# Side-chain replacements in a nanobody against plastocyanin

The target is plastocyanin from Paracoccaceae.

Target sequence: MTTTRRTFLALFAAVPFGGLAGRARACAGVVHASATVHEVDIKTFQFQPSPLTIAPGDTVRWTNRDGIEHSATAVETGAGGQPLFDTGLFGKGESRAVTFTEKGSHDYFCTRHPSMKGRIVVAG

Starting nanobody, numbered sequentially along the chain: QVQLVESGGGLVQAGGSLRLSCAASGSIIRGNIVGWYRQAPGKQRELVAAIDSDAYAEYADSVKGRFTLSRDNAKNTVYLQMNSLKPEDTAVYYCNVRAPYDYWGQGTQVTVSS

The two are predicted to dock like this:
């Protein structure tokens, strides 16, 4: 099952995570960030590149190059016990994206292959 | 204690075949992803092929269609069948298991003469 609904757009630090696309907010003394999409390939049971360092507001897009399904699922959980992000399993040639708005380090793994590990570092 | 032992390397003419084995003491291969890497003199070590716990395998582009990876969980062994060998396949081949950190064998030399 292919889905694009996991893509989120972040508008500057005063805007909650939640995809309020097209609404600009004034930033008091903060440099405006341009959203960048960073590509991560899933190939031969590996996330490439990892670790990956991005800026707050950037998006990571995973593309599965293997013939078996993989996921990118955060180790850390948030309120309600859900992973901070979870692409779910997706198949060959499919992509999933997550936008990161908060600074932090995120270990993640494939739910089908727990020894497949990656890391996103949101800095800047 | 976990040990990985590679075997089956040797000298072969271009176009020939070899079958490598990676046997583990204990059950480390069962339930885990097993990879084969190779390193030629003066080159970086590269992943050649990997196989998951359900025997689904993925291959580097340079070996697709020529190499076949399989596993025998009862024997705690993984096999790399290498067909249509080329001189550029000459390298030391290493077996790898990640669980929870990397275990490596000592390697087996494959030499393909033209």
């Amino acid at each position: 099952m292919t889905t694009t609904r996991r893509t989120f757009l972040a508008l500057f630090a005063a805007v909650p995570f939640g995809g309020l696309a097209g609404r600009a907010r004034a930033c008091a003394g903060v440099v405006h960030a341009s959203a960048t999409v960073h590509e991560v390939d899933i190939k031969t049971f590996q996330f490439q590149p990892s670790p990956l360092t991005i800026a707050p507001g950037d998006t990571v897009r995973w593309t599965n190059r293997d013939g078996i399904e993989h996921s990118a699922t955060a180790v850390e959980t948030g309120a309600g016990g859900q992973p901070l992000f979870d692409t779910g399993l997706f198949g060959k040639g499919e992509s999933r994206a997550v936008t990161f708005t908060e600074k932090g380090s995120h270990d993640y793994f494939c739910t089908r292959h727990p020894s497949m590990k990656g890391r996103i570092v949101v800095a800047g | 204690q976990v040990q990985l032992v590679e075997s089956g390397g040797g000298l072969v003419q271009a176009g020939g075949s070899l079958r490598l084995s990676c046997a583990a003491s204990g059950s480390i291969i069962r339930g885990n992803i097993v990879g084969w890497y190779r390193q030629a003199p003066g080159k970086q070590r590269e992943l050649v092929a990997a196989i998951d716990s359900d025997a689904y395998a993925e291959y580097a582009d340079s070996v697709k269609g020529r190499f076949t990876l399989s596993r025998d969980n009862a024997k705690n062994t993984v096999y790399l069948q290498m067909n249509s060998l080329k001189p550029e396949d000459t390298a030391v081949y290493y077996c790898n298991v990640r669980a929870p950190y990397d275990y490596w064998g000592q390697g087996t030399q494959v030499t393909v003469s033209s």

All structures and binding outcomes described here are computational estimates, and none has been measured.

## I51F + Y56L

In the starting nanobody's CDR2, I51 grazes target F45, while Y56 lies against target G67 and I68 and hydrogen-bonds to the G67 backbone. With I51F + Y56L, predicted affinity is far lower. The model finds no reliable binding arrangement, and the effects of the replacements cannot be separated. The starting design remains the current lead.

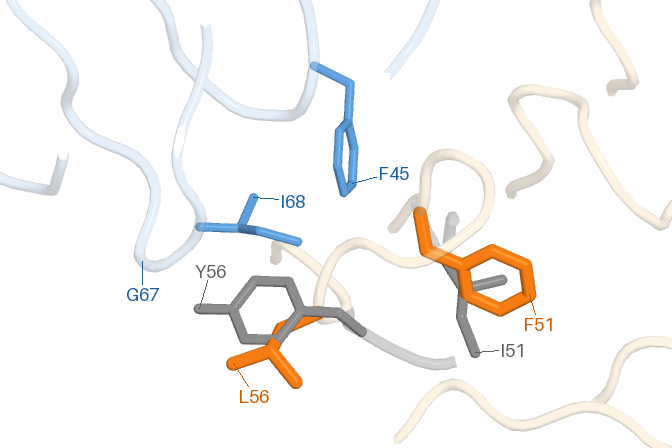
I51F + Y56L overlaid on the earlier design's pose, with old side chains in gray, new ones in orange and target F45, G67 and I68 in blue. Here and below, any dashes link polar atoms that lie close in one sampled model; some don't hold up in repeat predictions, and the text doesn't count them.

## P100D

P100D replaces a CDR3 proline that has no consistent contact with the target. The design is predicted to bind better and becomes the current lead. D100 just reaches target K117, and binder R98 gains a hydrogen bond to the backbone of target F45. A negative charge near the lysine may help, as may releasing the loop from proline's constraint.

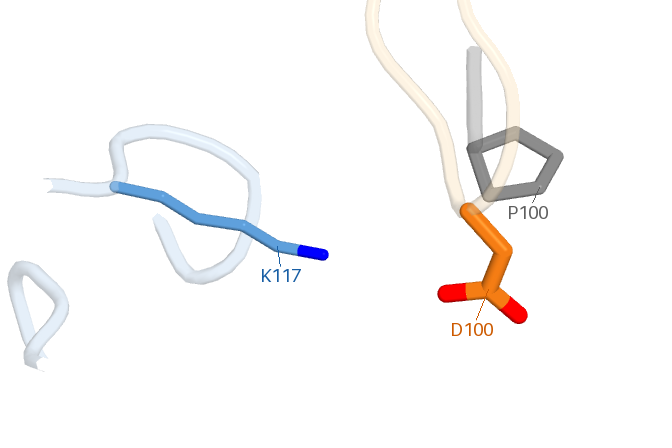
P100D with target K117.

## A99G

Binder A99, which lightly brushes target S115 and K117, loses its methyl group in A99G. Predicted affinity is essentially unchanged, and the current lead keeps alanine. Glycine makes the same marginal contacts, suggesting that the methyl contributes little.

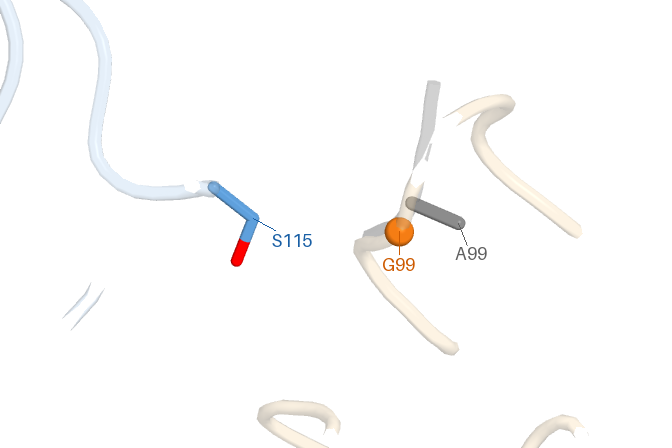
A99G with target S115.

## Y101G

Y101G removes a CDR3 aromatic side chain that makes no persistent target contact. The modelled interaction stays about as strong, and the replacement is not carried forward. Glycine does not engage the target either, so this position probably lies outside the working interface.

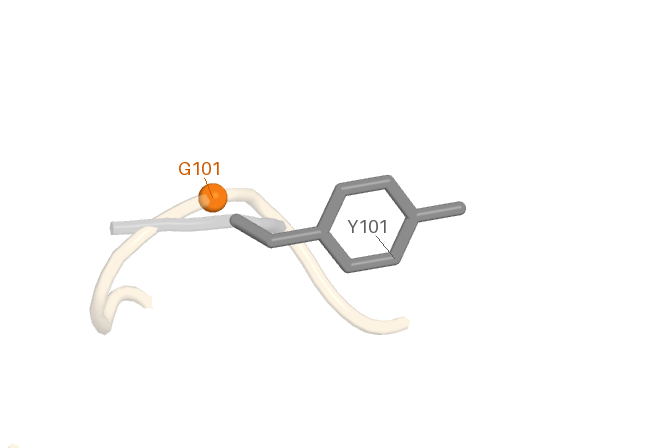
Y101G, with no target residue near enough to be drawn.

## G31D + R98F

This design combines G31D in CDR1 with R98F in CDR3. G31 has no stable target contact, whereas R98 hydrogen-bonds to the backbone of target F45 and, through its own backbone, to target S115. Predicted affinity increases, and both replacements enter the current lead.

F98 trades those hydrogen bonds for packing against target F45 and Q46. Elsewhere, binder Y56 now meets F45, and binder D100 forms a salt bridge with target K117. Since D31 remains unengaged, aromatic packing by F98 is a plausible explanation, although this design does not isolate it.

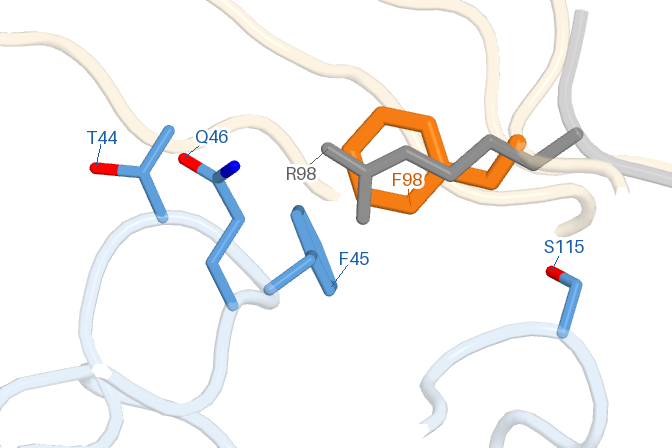
R98F with target T44, F45, Q46 and S115.

## E58F

E58F replaces a CDR2 glutamate that rests against target T44, F45 and D66 and hydrogen-bonds to the backbone of target G67. Its negative charge sits close to that of D66. By the model, the design is far less likely to bind, and it is dropped. No dependable pose emerges. Losing the glutamate's fit and hydrogen bond may outweigh any relief of charge repulsion.

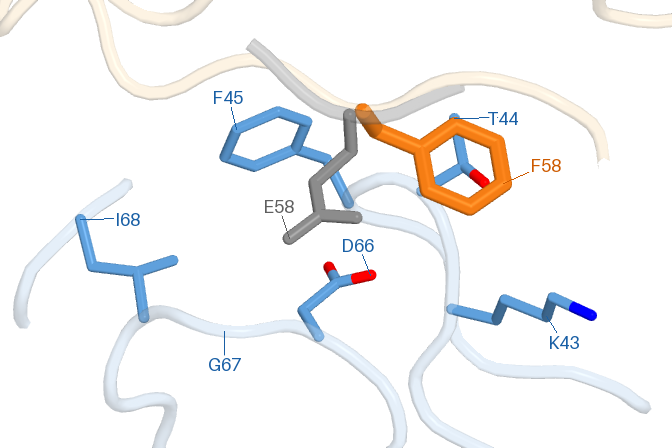
E58F overlaid on the earlier design's pose, with target K43, T44, F45, D66, G67 and I68.

## F98H

F98H puts a smaller, polar ring where binder F98 lies against target F45 and Q46. The modelled interaction gets much weaker, so F98 stays. H98 instead contacts and hydrogen-bonds with target S115, while binder Y37 gains a hydrogen bond to Q46. These polar contacts apparently cannot make up for the lost nonpolar packing against F45.

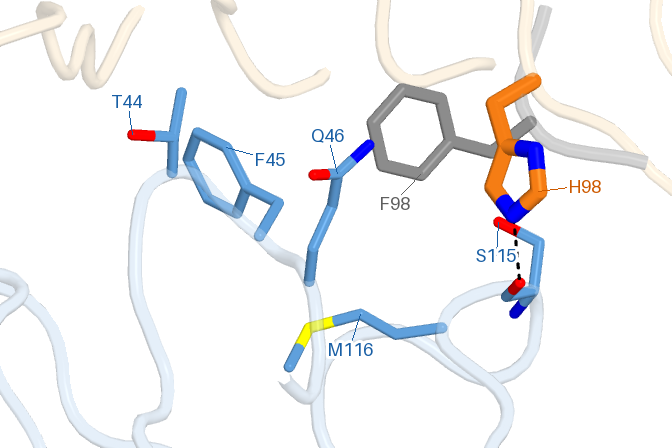
F98H with target T44, F45, Q46, S115 and M116.

## I33T

In CDR1, I33 sits against target F45 and H113. With I33T, predicted affinity decreases sharply, and the current lead is unchanged. Threonine still meets F45 but loses H113. The larger, nonpolar isoleucine probably fills the space beside these rings more completely.

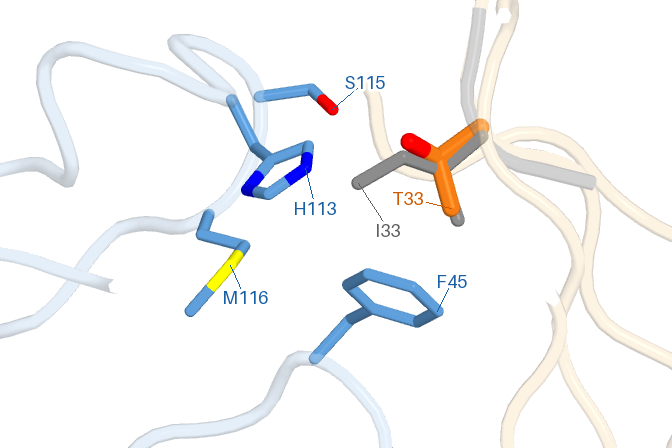
I33T with target F45, H113, S115 and M116.

## E58N

E58N substitutes a shorter, neutral amide for the binder glutamate that contacts target T44, F45 and D66 and bonds to the G67 backbone. The design is predicted to bind far worse and is set aside.

N58 keeps the packing partners and hydrogen-bonds to D66, but the G67 bond disappears, as does the contact between binder Y56 and target F45. Glutamate's reach to the backbone seems to matter more than avoiding a nearby like charge.

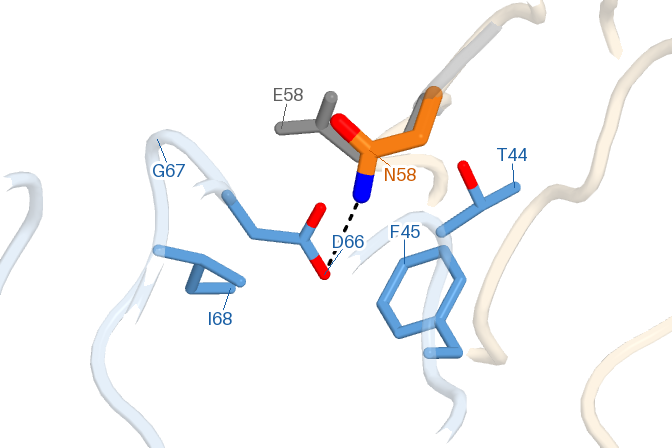
E58N with target T44, F45, D66, G67 and I68.

## F98R + D100A

F98R + D100A alters the binder ring that meets target F45 and Q46, together with the aspartate that forms a salt bridge with target K117. Predicted affinity is lower, and neither replacement is kept.

R98 touches F45 and recovers its hydrogen bonds to target F45 and S115, and binder Y37 bonds to Q46. However, A100 only grazes K117, and binder Y56 loses contact with F45. Losing the aromatic ring, the salt bridge or both could account for the decline.

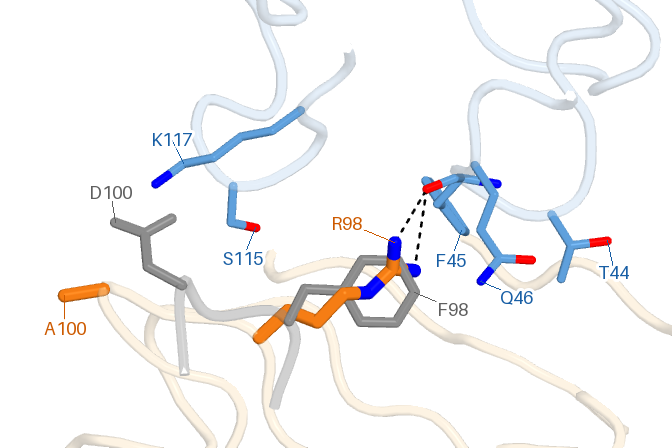
F98R + D100A with target T44, F45, Q46, S115 and K117.

## E58H

With E58H, an imidazole takes the place of the binder carboxylate beside target T44, F45, D66 and the G67 backbone. Predicted affinity decreases greatly, leaving the current lead in place. The model cannot position this nanobody reliably, so no new contacts explain the result. Histidine may simply be unable to reproduce glutamate's hydrogen-bonding geometry.

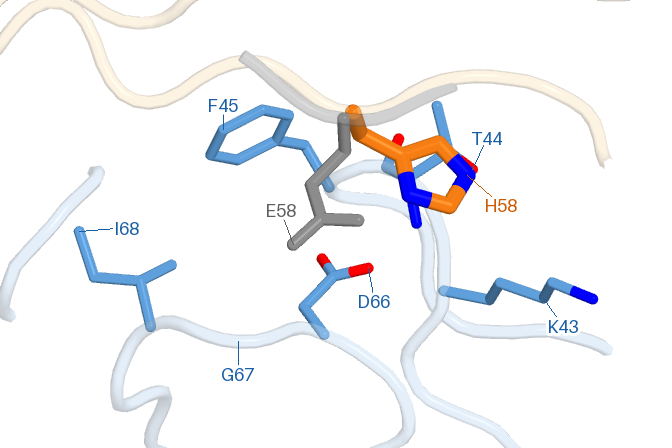
E58H overlaid on the earlier design's pose, with target K43, T44, F45, D66, G67 and I68.

## Y56E + E58K

Binder Y56 covers target F45, G67 and I68, binder E58 meets target T44, F45 and D66, and both bond to the G67 backbone. Y56E + E58K makes binding much less likely, by the model, and is not retained. No convincing pose is found. Lysine might in principle pair with D66, but any such benefit appears too small to offset replacing both the ring and the glutamate.

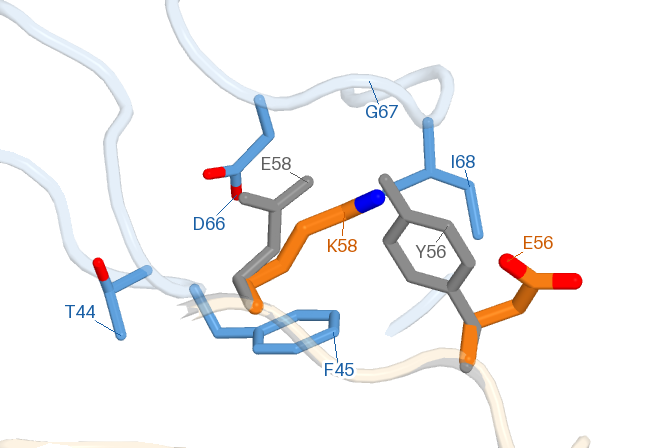
Y56E + E58K with target T44, F45, D66, G67 and I68.

## D52Y + E58T

D52Y replaces a CDR2 aspartate that lies against target F45 and H113 and hydrogen-bonds to H113. Alongside it, E58T shortens the binder side chain that meets target T44, F45, D66 and G67. The modelled interaction becomes far weaker, and both replacements are discarded. The binding arrangement is uncertain. Tyrosine may crowd H113, but the earlier designs suggest that losing E58 could be enough by itself.

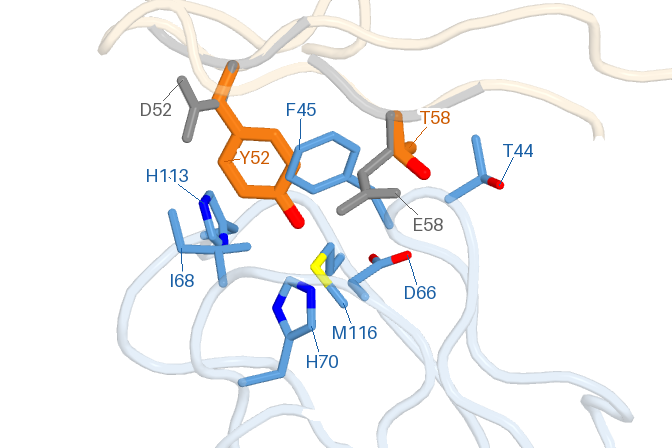
D52Y + E58T overlaid on the earlier design's pose, with target T44, F45, D66, I68, H70, H113 and M116.

## Y56T

Y56T exchanges the binder ring that spans target F45, G67 and I68 for a small side chain that also carries a hydroxyl. This design is predicted to bind worse, so the current lead stands. T56 contacts only I68 and lacks tyrosine's hydrogen bond to the G67 backbone. It is probably too short to cover this stretch of target loop.

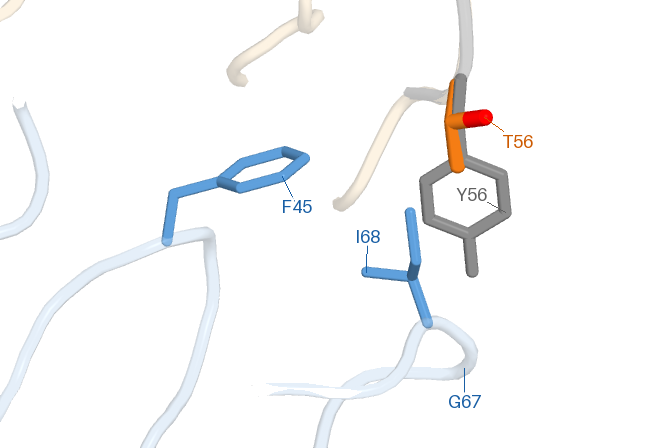
Y56T with target F45, G67 and I68.

## F98L

F98L replaces the binder phenylalanine next to target F45 and Q46 with an aliphatic side chain. Predicted affinity decreases, and F98 is retained. Leucine touches the same residues, but the salt bridge between binder D100 and target K117 is lost. Nonpolar character seems to do part of the job, while the flat ring may fit better and help position CDR3.

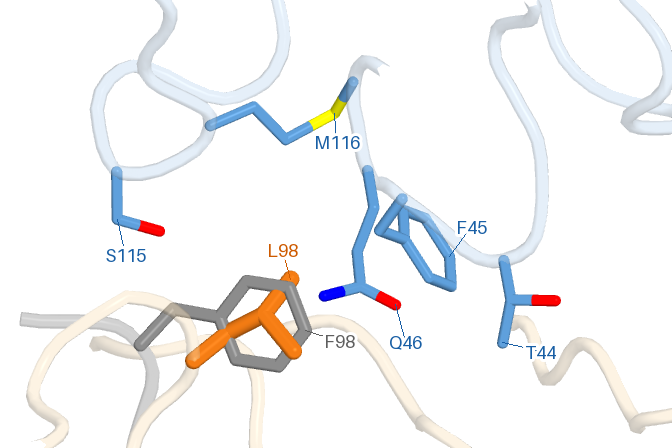
F98L with target T44, F45, Q46, S115 and M116.

## Y56W

Y56W places an indole where binder Y56 contacts target F45, G67 and I68 and bonds to the G67 backbone. Predicted affinity is higher, making this design the current lead.

W56 lies against G67 and I68, with neither the hydrogen bond nor the F45 contact, so the contacts alone do not explain the gain. A broader ring may cover the loop more effectively, which would also fit the decline with threonine.

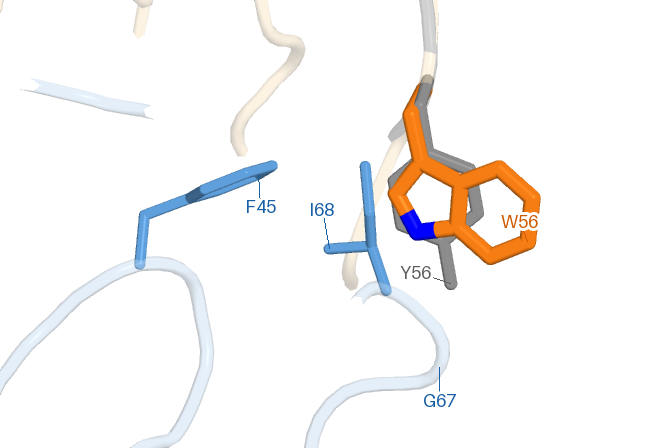
Y56W with target F45, G67 and I68.

## G31D + Y56W + R98F + P100D

The best design overall carries G31D + Y56W + R98F + P100D. Its predicted affinity is far higher than that of the starting nanobody, and its interface is modelled with confidence.

Final sequence: QVQLVESGGGLVQAGGSLRLSCAASGSIIRDNIVGWYRQAPGKQRELVAAIDSDAWAEYADSVKGRFTLSRDNAKNTVYLQMNSLKPEDTAVYYCNVFADYDYWGQGTQVTVSS

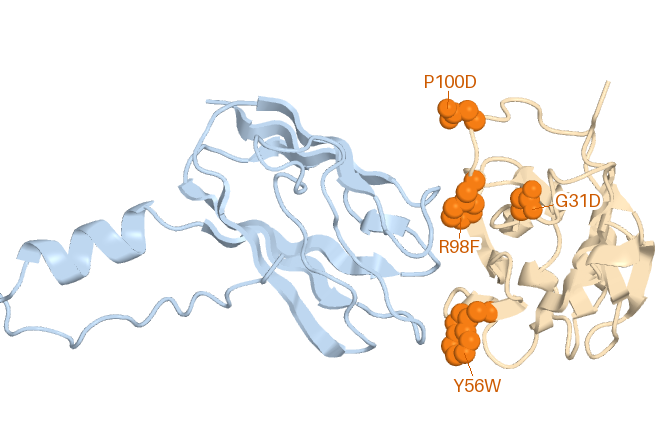
The whole final complex, with the target in pale blue, the binder in pale orange and the side chains that differ from the start as orange spheres.

## What the predictions favor

The predictions favor a binder that surrounds target F45, here with I33, A50, D52, E58 and F98. Binder position 98 does best with a nonpolar aromatic ring, less well with leucine and far less well with histidine. Position 33 prefers isoleucine, which also reaches target H113, to threonine. Position 56 favors a large aromatic side chain over target G67 and I68.

Among the binder's polar residues, glutamate is strongly favored at 58, where it bonds to the target G67 backbone despite neighboring D66. Aspartate is preferred to proline at 100, although its salt bridge with target K117 is not among the final design's main contacts. Binder D52 hydrogen-bonds to target H113, framework L47 rests against target T44 and Q46, and framework D61 pairs with target K43, but their individual contributions are untested, as are those of A50 and D31. Binder positions 99 and 101 each tolerate glycine.

The predictions argue against replacing binder E58, shrinking the side chains at 33, 56 or 98, and giving up packing around target F45 in exchange for new hydrogen bonds.